Client: The target is a phytohormone-binding protein-like protein from Pentapetalae, with this sequence: MVKEIKTEAKVSVGIEALWKALAKDVASVTPKVIPNLVKNVEVTEGDGGIGTVFLFNFGSDVPKMSYQKEKIVELDEAVHKIGLQVIEGGHLNFGFSSYKTTFQLTPIQEEERFIMLRCV

The starting nanobody, numbered sequentially, is: QVQLVESGGGSVQAGGSLRLSCAASGSISSLGIVAWFRQAPGKGREGVAVIYFGPYYYDAVKGRFTISQDNAKNTLYLQMNSLKPEDTAMYYCAANENPSLLMAINMEVLAQYWGQGTQVTVSS

Modelled complex:
Amino acid sequence: MVKEIKTEAKVSVGIEALWKALAKDVASVTPKVIPNLVKNVEVTEGDGGIGTVFLFNFGSDVPKMSYQKEKIVELDEAVHKIGLQVIEGGHLNFGFSSYKTTFQLTPIQEEERFIMLRCV
Amino acid sequence: QVQLVESGGGSVQAGGSLRLSCAASGSISSLGIVAWFRQAPGKGREGVAVIYFGPYYYDAVKGRFTISQDNAKNTLYLQMNSLKPEDTAMYYCAANENPSLLMAINMEVLAQYWGQGTQVTVSS
């Protein structure tokens, strides 16, 4: 069964700064933000485009959640859209047969500093 | 739509304990990520603890604070022991329905729901 969850958040950061953090700098910044959840991130395949695989290695506190691999399966730089598919570990060990998250950043035209975020 | 309301803040002496509560207006069991953040005067907001499949703690509170949730009561808790003056801050609960990893990593920026905060003051 496919279940889709859509969420939105209005944020007060610039769209390019948020895009860089979500789509470009995942491996370099993630361990600094929440080191006790994500111990490190490795790029095991690809160069940042579609097909790039991130290996997220977690801290040791949850035995069934030691790592998660996510692959970029959607990427459109012009409209700030990125889709990430869990291909191994993580959600797949917690009852999901598949799990994909899509981020869509949309500038709010009257207030360029606010971004609508959509996750699927 | 979920509303979050914190309670349980107050003033304590260093070494004391407090338990914060965050009541949710909807089913807290449907929230994929729940968290506590704090902000001291004149400083940026920083993470305290997150539940993402299991509990995770930032270094400043690890071993002293415990995050938990009670689905029957629709309430998130933060048990705060061995309090220090540097724990003085406004404490906020936050939540997100989507349990994606990038959401969990970026909760401070991307959280879908925020409470209004409860003040904790720890005096020496």

Consultant: All structures and effects here come from computation, not from experiment.

Client: What do S29A, F53Y and N106F do in the first trial?

Consultant: Together they are predicted to be neutral, so the starting design remains the template, the best design so far. In CDR2, Tyr53 gains a hydrogen bond to the target's His91 but loses phenylalanine's contact with Phe94. In CDR3, Phe106 reaches the target's Ala21, Leu22 and Val29, where asparagine only grazed Leu22. Gains and losses may cancel. Position 29 makes no stable contact either way.

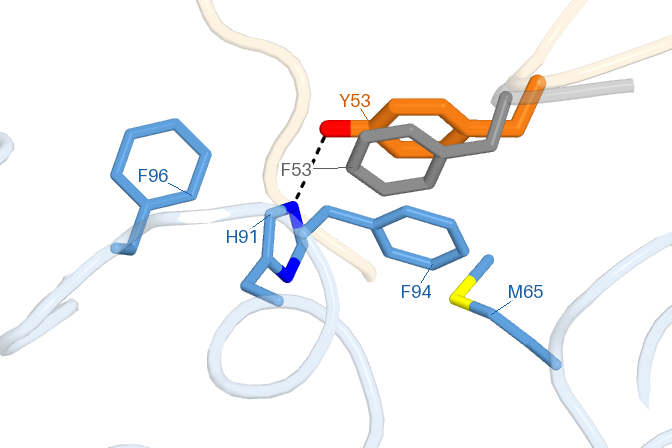
F53Y near the target's Met65, His91 and Phe94, with the old side chain gray, the new one orange and target residues blue. Each close-up shows one of several predicted models, with close polar atoms joined by dashes; the text counts only contacts that most of the models share.

Client: What about E108N and L110M?

Consultant: This pair is expected to enhance affinity and becomes the template. Leu110 lay against the target's Leu18 and Leu117, whereas Met110 meets Leu22, Phe103 and Ile115. Flexible methionine may fit this hydrophobic pocket better. Position 108 has no stable contact before or after, though removing its charge could also matter.

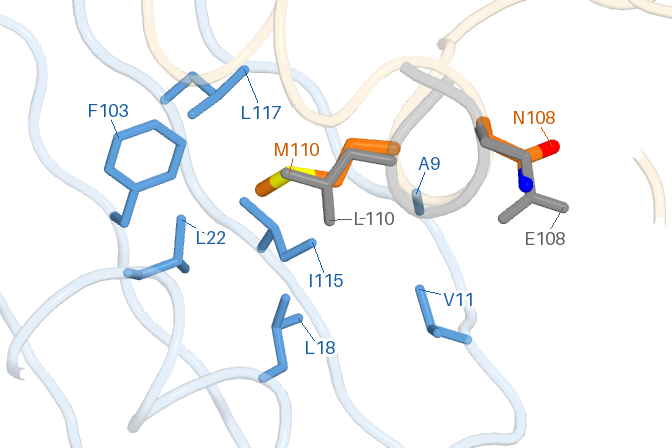
L110M and E108N, with the target's Leu18, Leu22, Phe103, Ile115 and Leu117.

Client: How do Y52H, E97Q and L102I fare?

Consultant: They are predicted to be strongly deleterious. The binder's Tyr52 touched the target's Leu37 and Met65 and hydrogen-bonded to His91; the smaller histidine holds none of these, a plausible cause. Ile102 keeps the target's Phe103 but trades Leu84 for Phe56, while Gln97 rests against Thr7 where glutamate brushed Ile5.

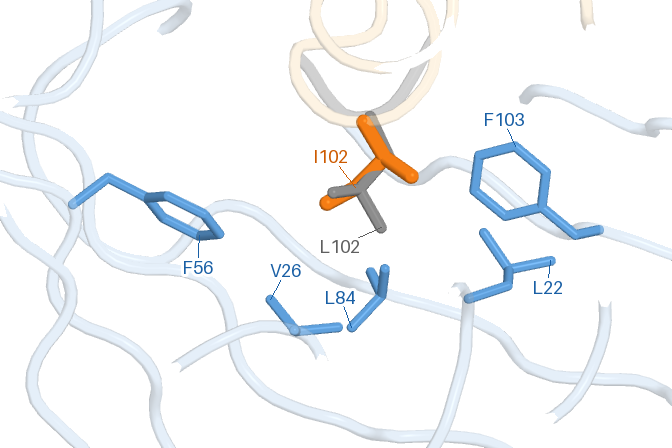
L102I, with the target's Phe56, Leu84 and Phe103.

Client: And F53G, Y57R and A111V?

Consultant: Affinity is expected to fall sharply, and the binder can no longer be placed reliably. Glycine removes the ring that sat among the target's Met65, His91, Phe94 and Phe96, which seems the likeliest cost. The binder's Tyr57 bonded to the target's Asn36 through its backbone, and Ala111 only skimmed Ala9.

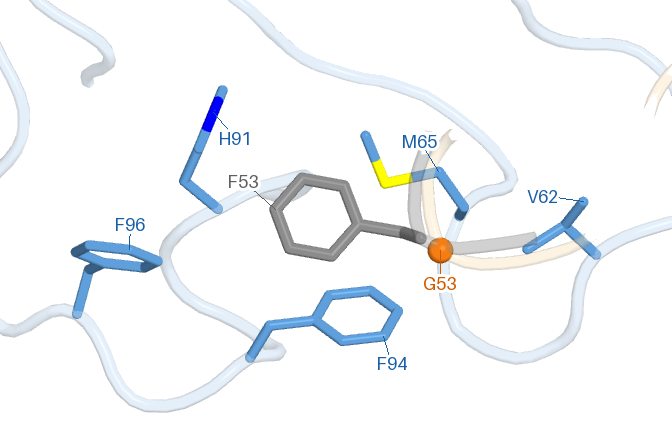
F53G laid onto the earlier design's pose, near the target's Met65, His91, Phe94 and Phe96.

Client: What happens with L102H and I105V?

Consultant: The pair is predicted to be deleterious. His102 keeps leucine's contacts with the target's Leu84 and Phe103 and adds others, including a hydrogen bond to Glu70, but burying a polar ring among hydrophobic residues may cost more than that returns. Val105 retains the target's Thr30 while losing isoleucine's reach to Val33 and Val38.

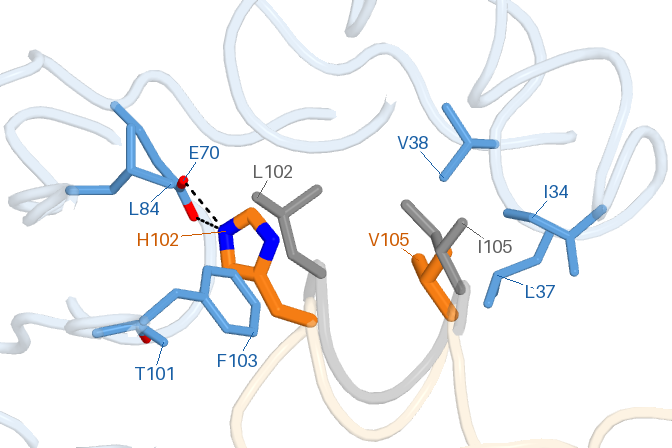
L102H and I105V, with the target's Val38, Glu70, Leu84 and Phe103.

Client: Suppose I105V comes with A104V and N106F?

Consultant: That combination is predicted to be beneficial and is carried forward as the template. Val104 settles against the target's Leu37, which alanine hardly reached. Val105 holds Thr30 and Val33, giving up Val38, and Phe106 again covers Ala21, Leu22 and Val29. Fuller hydrophobic coverage probably helps, though no change is isolated.

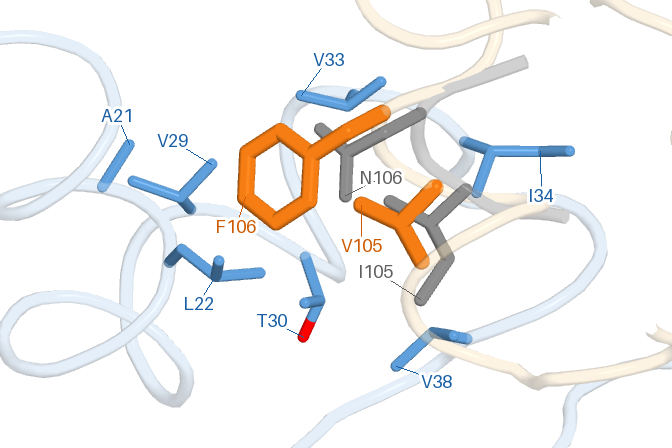
I105V and N106F, with the target's Ala21, Leu22, Val29, Thr30 and Val33.

Client: What follows from F53N, G54L and L101R?

Consultant: A large loss of affinity is expected, with no dependable binding arrangement. Asn53 removes the aromatic ring, and Leu54 adds bulk where glycine lay near the target's Val62. Arg101 puts a charge where leucine nestled against the target's Leu37, Phe56 and Phe58. Any of these could be responsible.

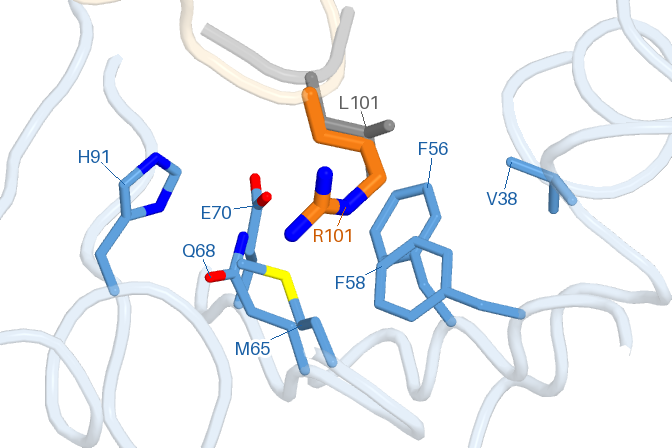
L101R, with the target's Phe56, Phe58, Gln68 and Glu70.

Client: How about F53Y with M110L?

Consultant: These are expected to reduce affinity. Tyr53 hydrogen-bonds to the target's His91 but gives up Phe94 and Phe96. In this template Met110 fits against the target's Leu18, Phe103 and Leu117, whereas leucine makes only glancing contacts. That agrees with the earlier gain when methionine came in, though both changes may contribute.

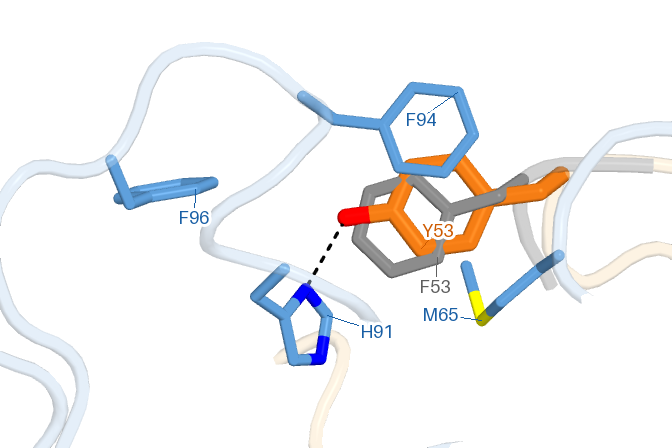
F53Y, with the target's Met65, His91, Phe94 and Phe96.

Client: What do N98D, F106L and A111P bring?

Consultant: The prediction is strongly deleterious. Asp98 exchanges hydrogen bonds to the target's Ile5 backbone and Thr7 for one to Tyr99 and a salt bridge with Arg118. Leu106 largely loses phenylalanine's hold on the target's Ala21, Leu22 and Val29. Pro111 loses alanine's faint contact with the target and may constrain the loop. A new salt bridge does not rescue this combination.

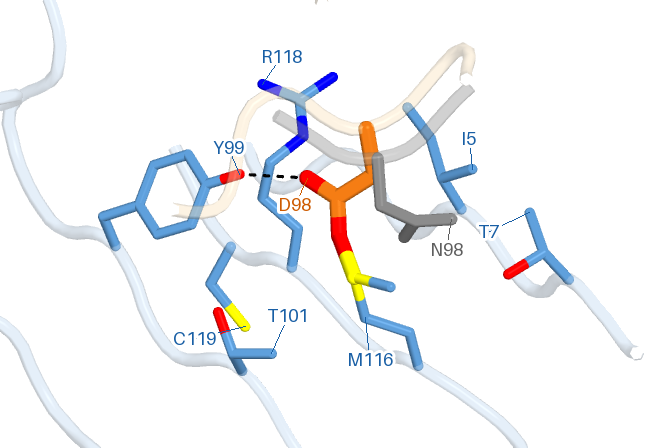
N98D, with the target's Ile5, Thr7, Tyr99 and Arg118.

Client: And the trial with Y56V, P99D and S100T?

Consultant: It is expected to enhance affinity and supplies the new template. Asp99 keeps proline's backbone hydrogen bond to the target's His91 and adds a bond to the target's Tyr99. Serine at 100 simply touched the target's Thr101; threonine hydrogen-bonds to Tyr99 and Thr101 and reaches Phe103. Val56 keeps the target's Leu37, exchanging Ser60 and Val62 for Asn36. Small polar side chains meeting the target's hydroxyl groups plausibly explain the gain.

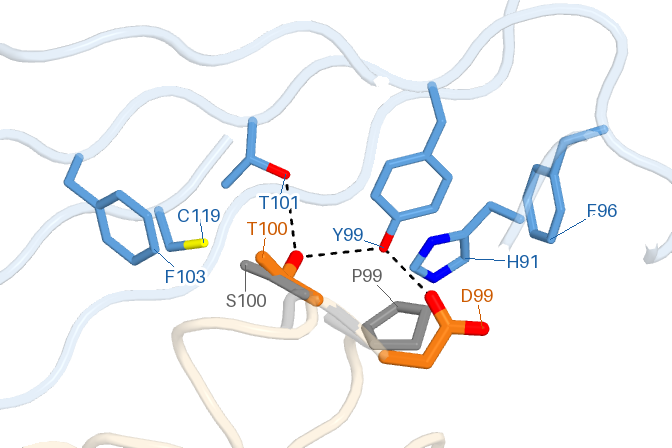
S100T and P99D, with the target's His91, Tyr99, Thr101 and Phe103.

Client: Where do V56G and E97H lead?

Consultant: They are expected to reduce affinity greatly. Gly56 loses valine's contacts with the target's Asn36 and Leu37, and the binder's Tyr52 also leaves Leu37. Position 97 only brushes the target's Ile5 and Thr7 in either form, so the contacts point toward the glycine.

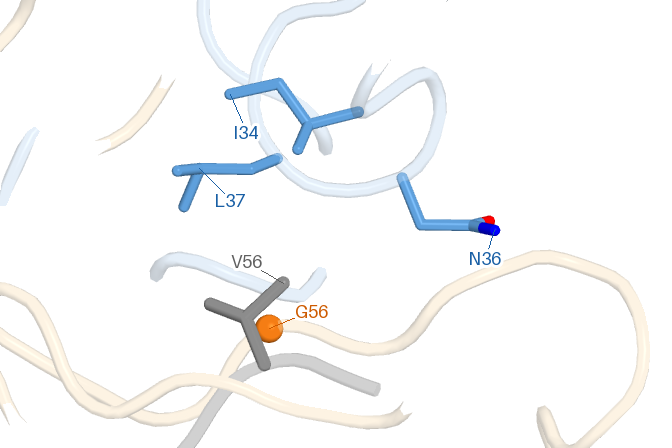
V56G, with the target's Ile34, Asn36 and Leu37.

Client: What is the effect of D99E and L102S?

Consultant: They are predicted to be highly deleterious, and the binder shifts position. The longer Glu99 loses the bond to the target's His91 and keeps only a backbone bond to Tyr99. Ser102 gives up leucine's close fit against the target's Phe56 and Phe103, probably leaving a hydrophobic space unfilled. The binder's Thr100 also loses hydrogen bonds.

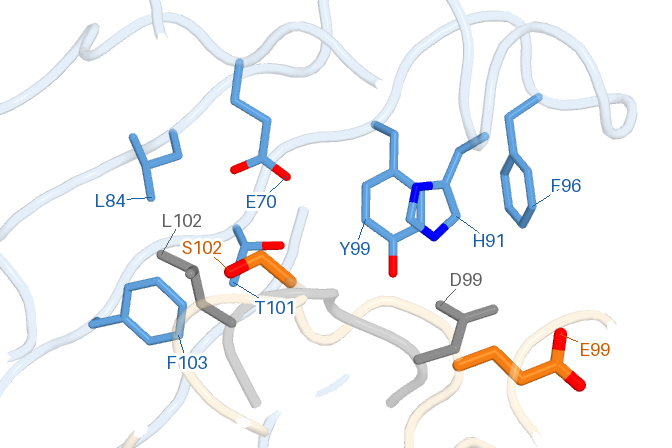
L102S and D99E, with the target's Glu70, Leu84, His91, Tyr99 and Phe103.

Client: How do V56I, Y58W and N98D compare?

Consultant: They are predicted to be neutral, so the template stays. Ile56 extends valine's contacts to the target's Ile34 and Val62. Trp58 keeps tyrosine's contact with Ile34 and hydrogen-bonds to the target's Val33 backbone. Asp98, however, loses asparagine's bond to the target's Thr7, perhaps offsetting those additions.

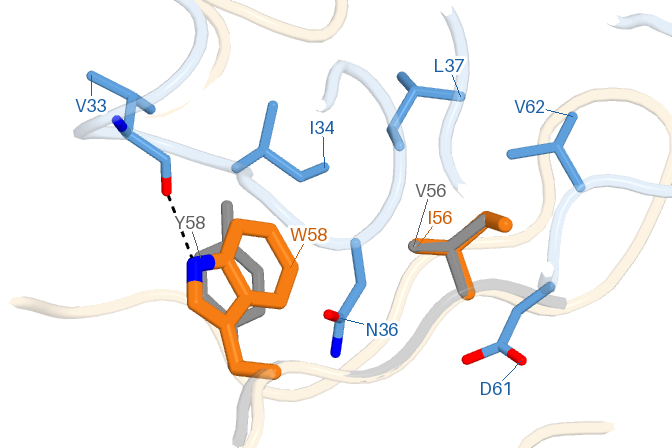
V56I and Y58W, with the target's Val33, Ile34, Asn36, Leu37 and Val62.

Client: What about L101I, L102A and V105K?

Consultant: A steep drop in affinity is expected. Ile101 keeps the target's Phe56 and Phe58 but swaps Leu37 for Gln68, and Ala102 retains Phe103 while losing Phe56. Lys105 hydrogen-bonds to the target's Thr30 yet brings a charge beside Val33. The binder's Thr100 loses its bonds to the target's Tyr99. Poorer filling and a partly buried charge may both contribute.

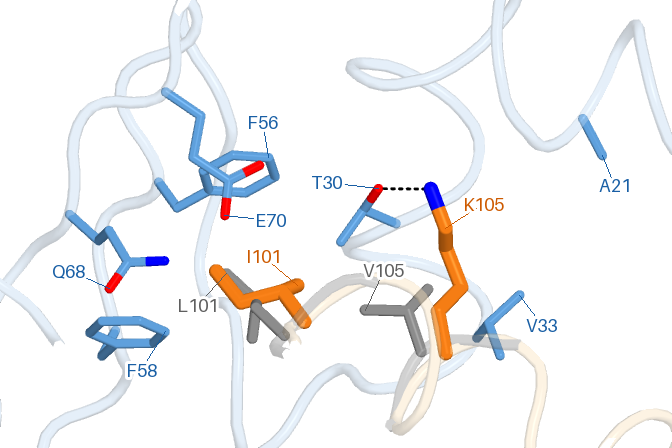
L101I and V105K, with the target's Thr30, Val33, Phe56, Phe58 and Gln68.

Client: And D59Y, V104M and V105Q?

Consultant: These are predicted to be severely deleterious. Tyr59 touches the target's Asn36 without aspartate's hydrogen bond, while Met104 meets Leu37 as valine did. Gln105 bonds to the target's Thr30 backbone and trades Val33 for Val38. The lost Asn36 bond or the added polarity at 105 could be the cause.

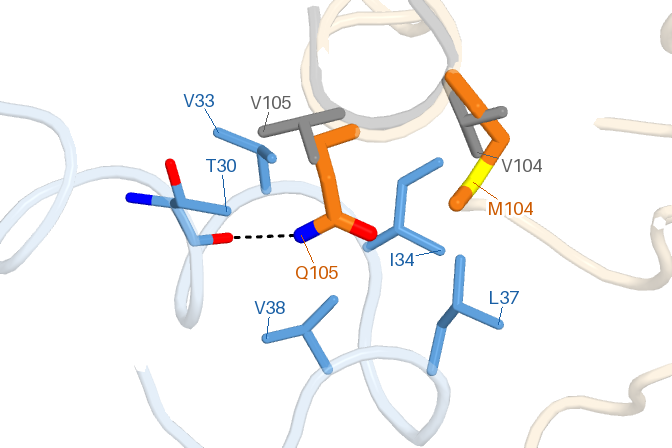
V105Q and V104M, with the target's Thr30, Val33, Leu37 and Val38.

Client: Which design is best overall?

Consultant: The template from the tenth trial, carrying Y56V, P99D, S100T, A104V, I105V, N106F, E108N and L110M. Its interface is modelled with confidence, and its predicted affinity is far above that of the start. Its sequence is: QVQLVESGGGSVQAGGSLRLSCAASGSISSLGIVAWFRQAPGKGREGVAVIYFGPVYYDAVKGRFTISQDNAKNTLYLQMNSLKPEDTAMYYCAANENDTLLMVVFMNVMAQYWGQGTQVTVSS

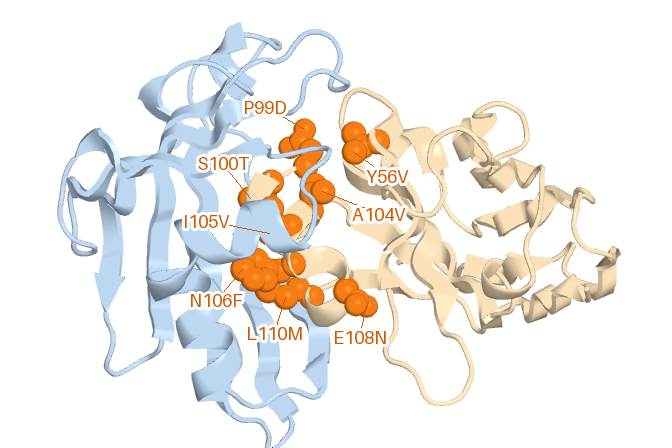
The final complex, with the target pale blue, the binder pale orange and side chains that differ from the start as orange spheres.

Client: What does this target want from a binder?

Consultant: The predictions favor a largely hydrophobic CDR3: leucines at 101 and 102 against the target's Phe56, Phe58 and Phe103, valines at 104 and 105, an aromatic ring at 106 beside the target's Leu22, and methionine at 110 by Leu18 and Leu117. Short polar residues, Asp99 and Thr100, suit the target's Tyr99 and Thr101. In CDR2, they favor Tyr52, Phe53, a hydrophobic side chain at 56 against the target's Leu37, and Asp59 bonding to Asn36.

They disfavor stripping side chains from 53 or 56, shrinking 102 or 106, and placing polar or charged groups at 101, 102 or 105, even where a hydrogen bond forms. Because changes always come in groups, each of these preferences remains an inference.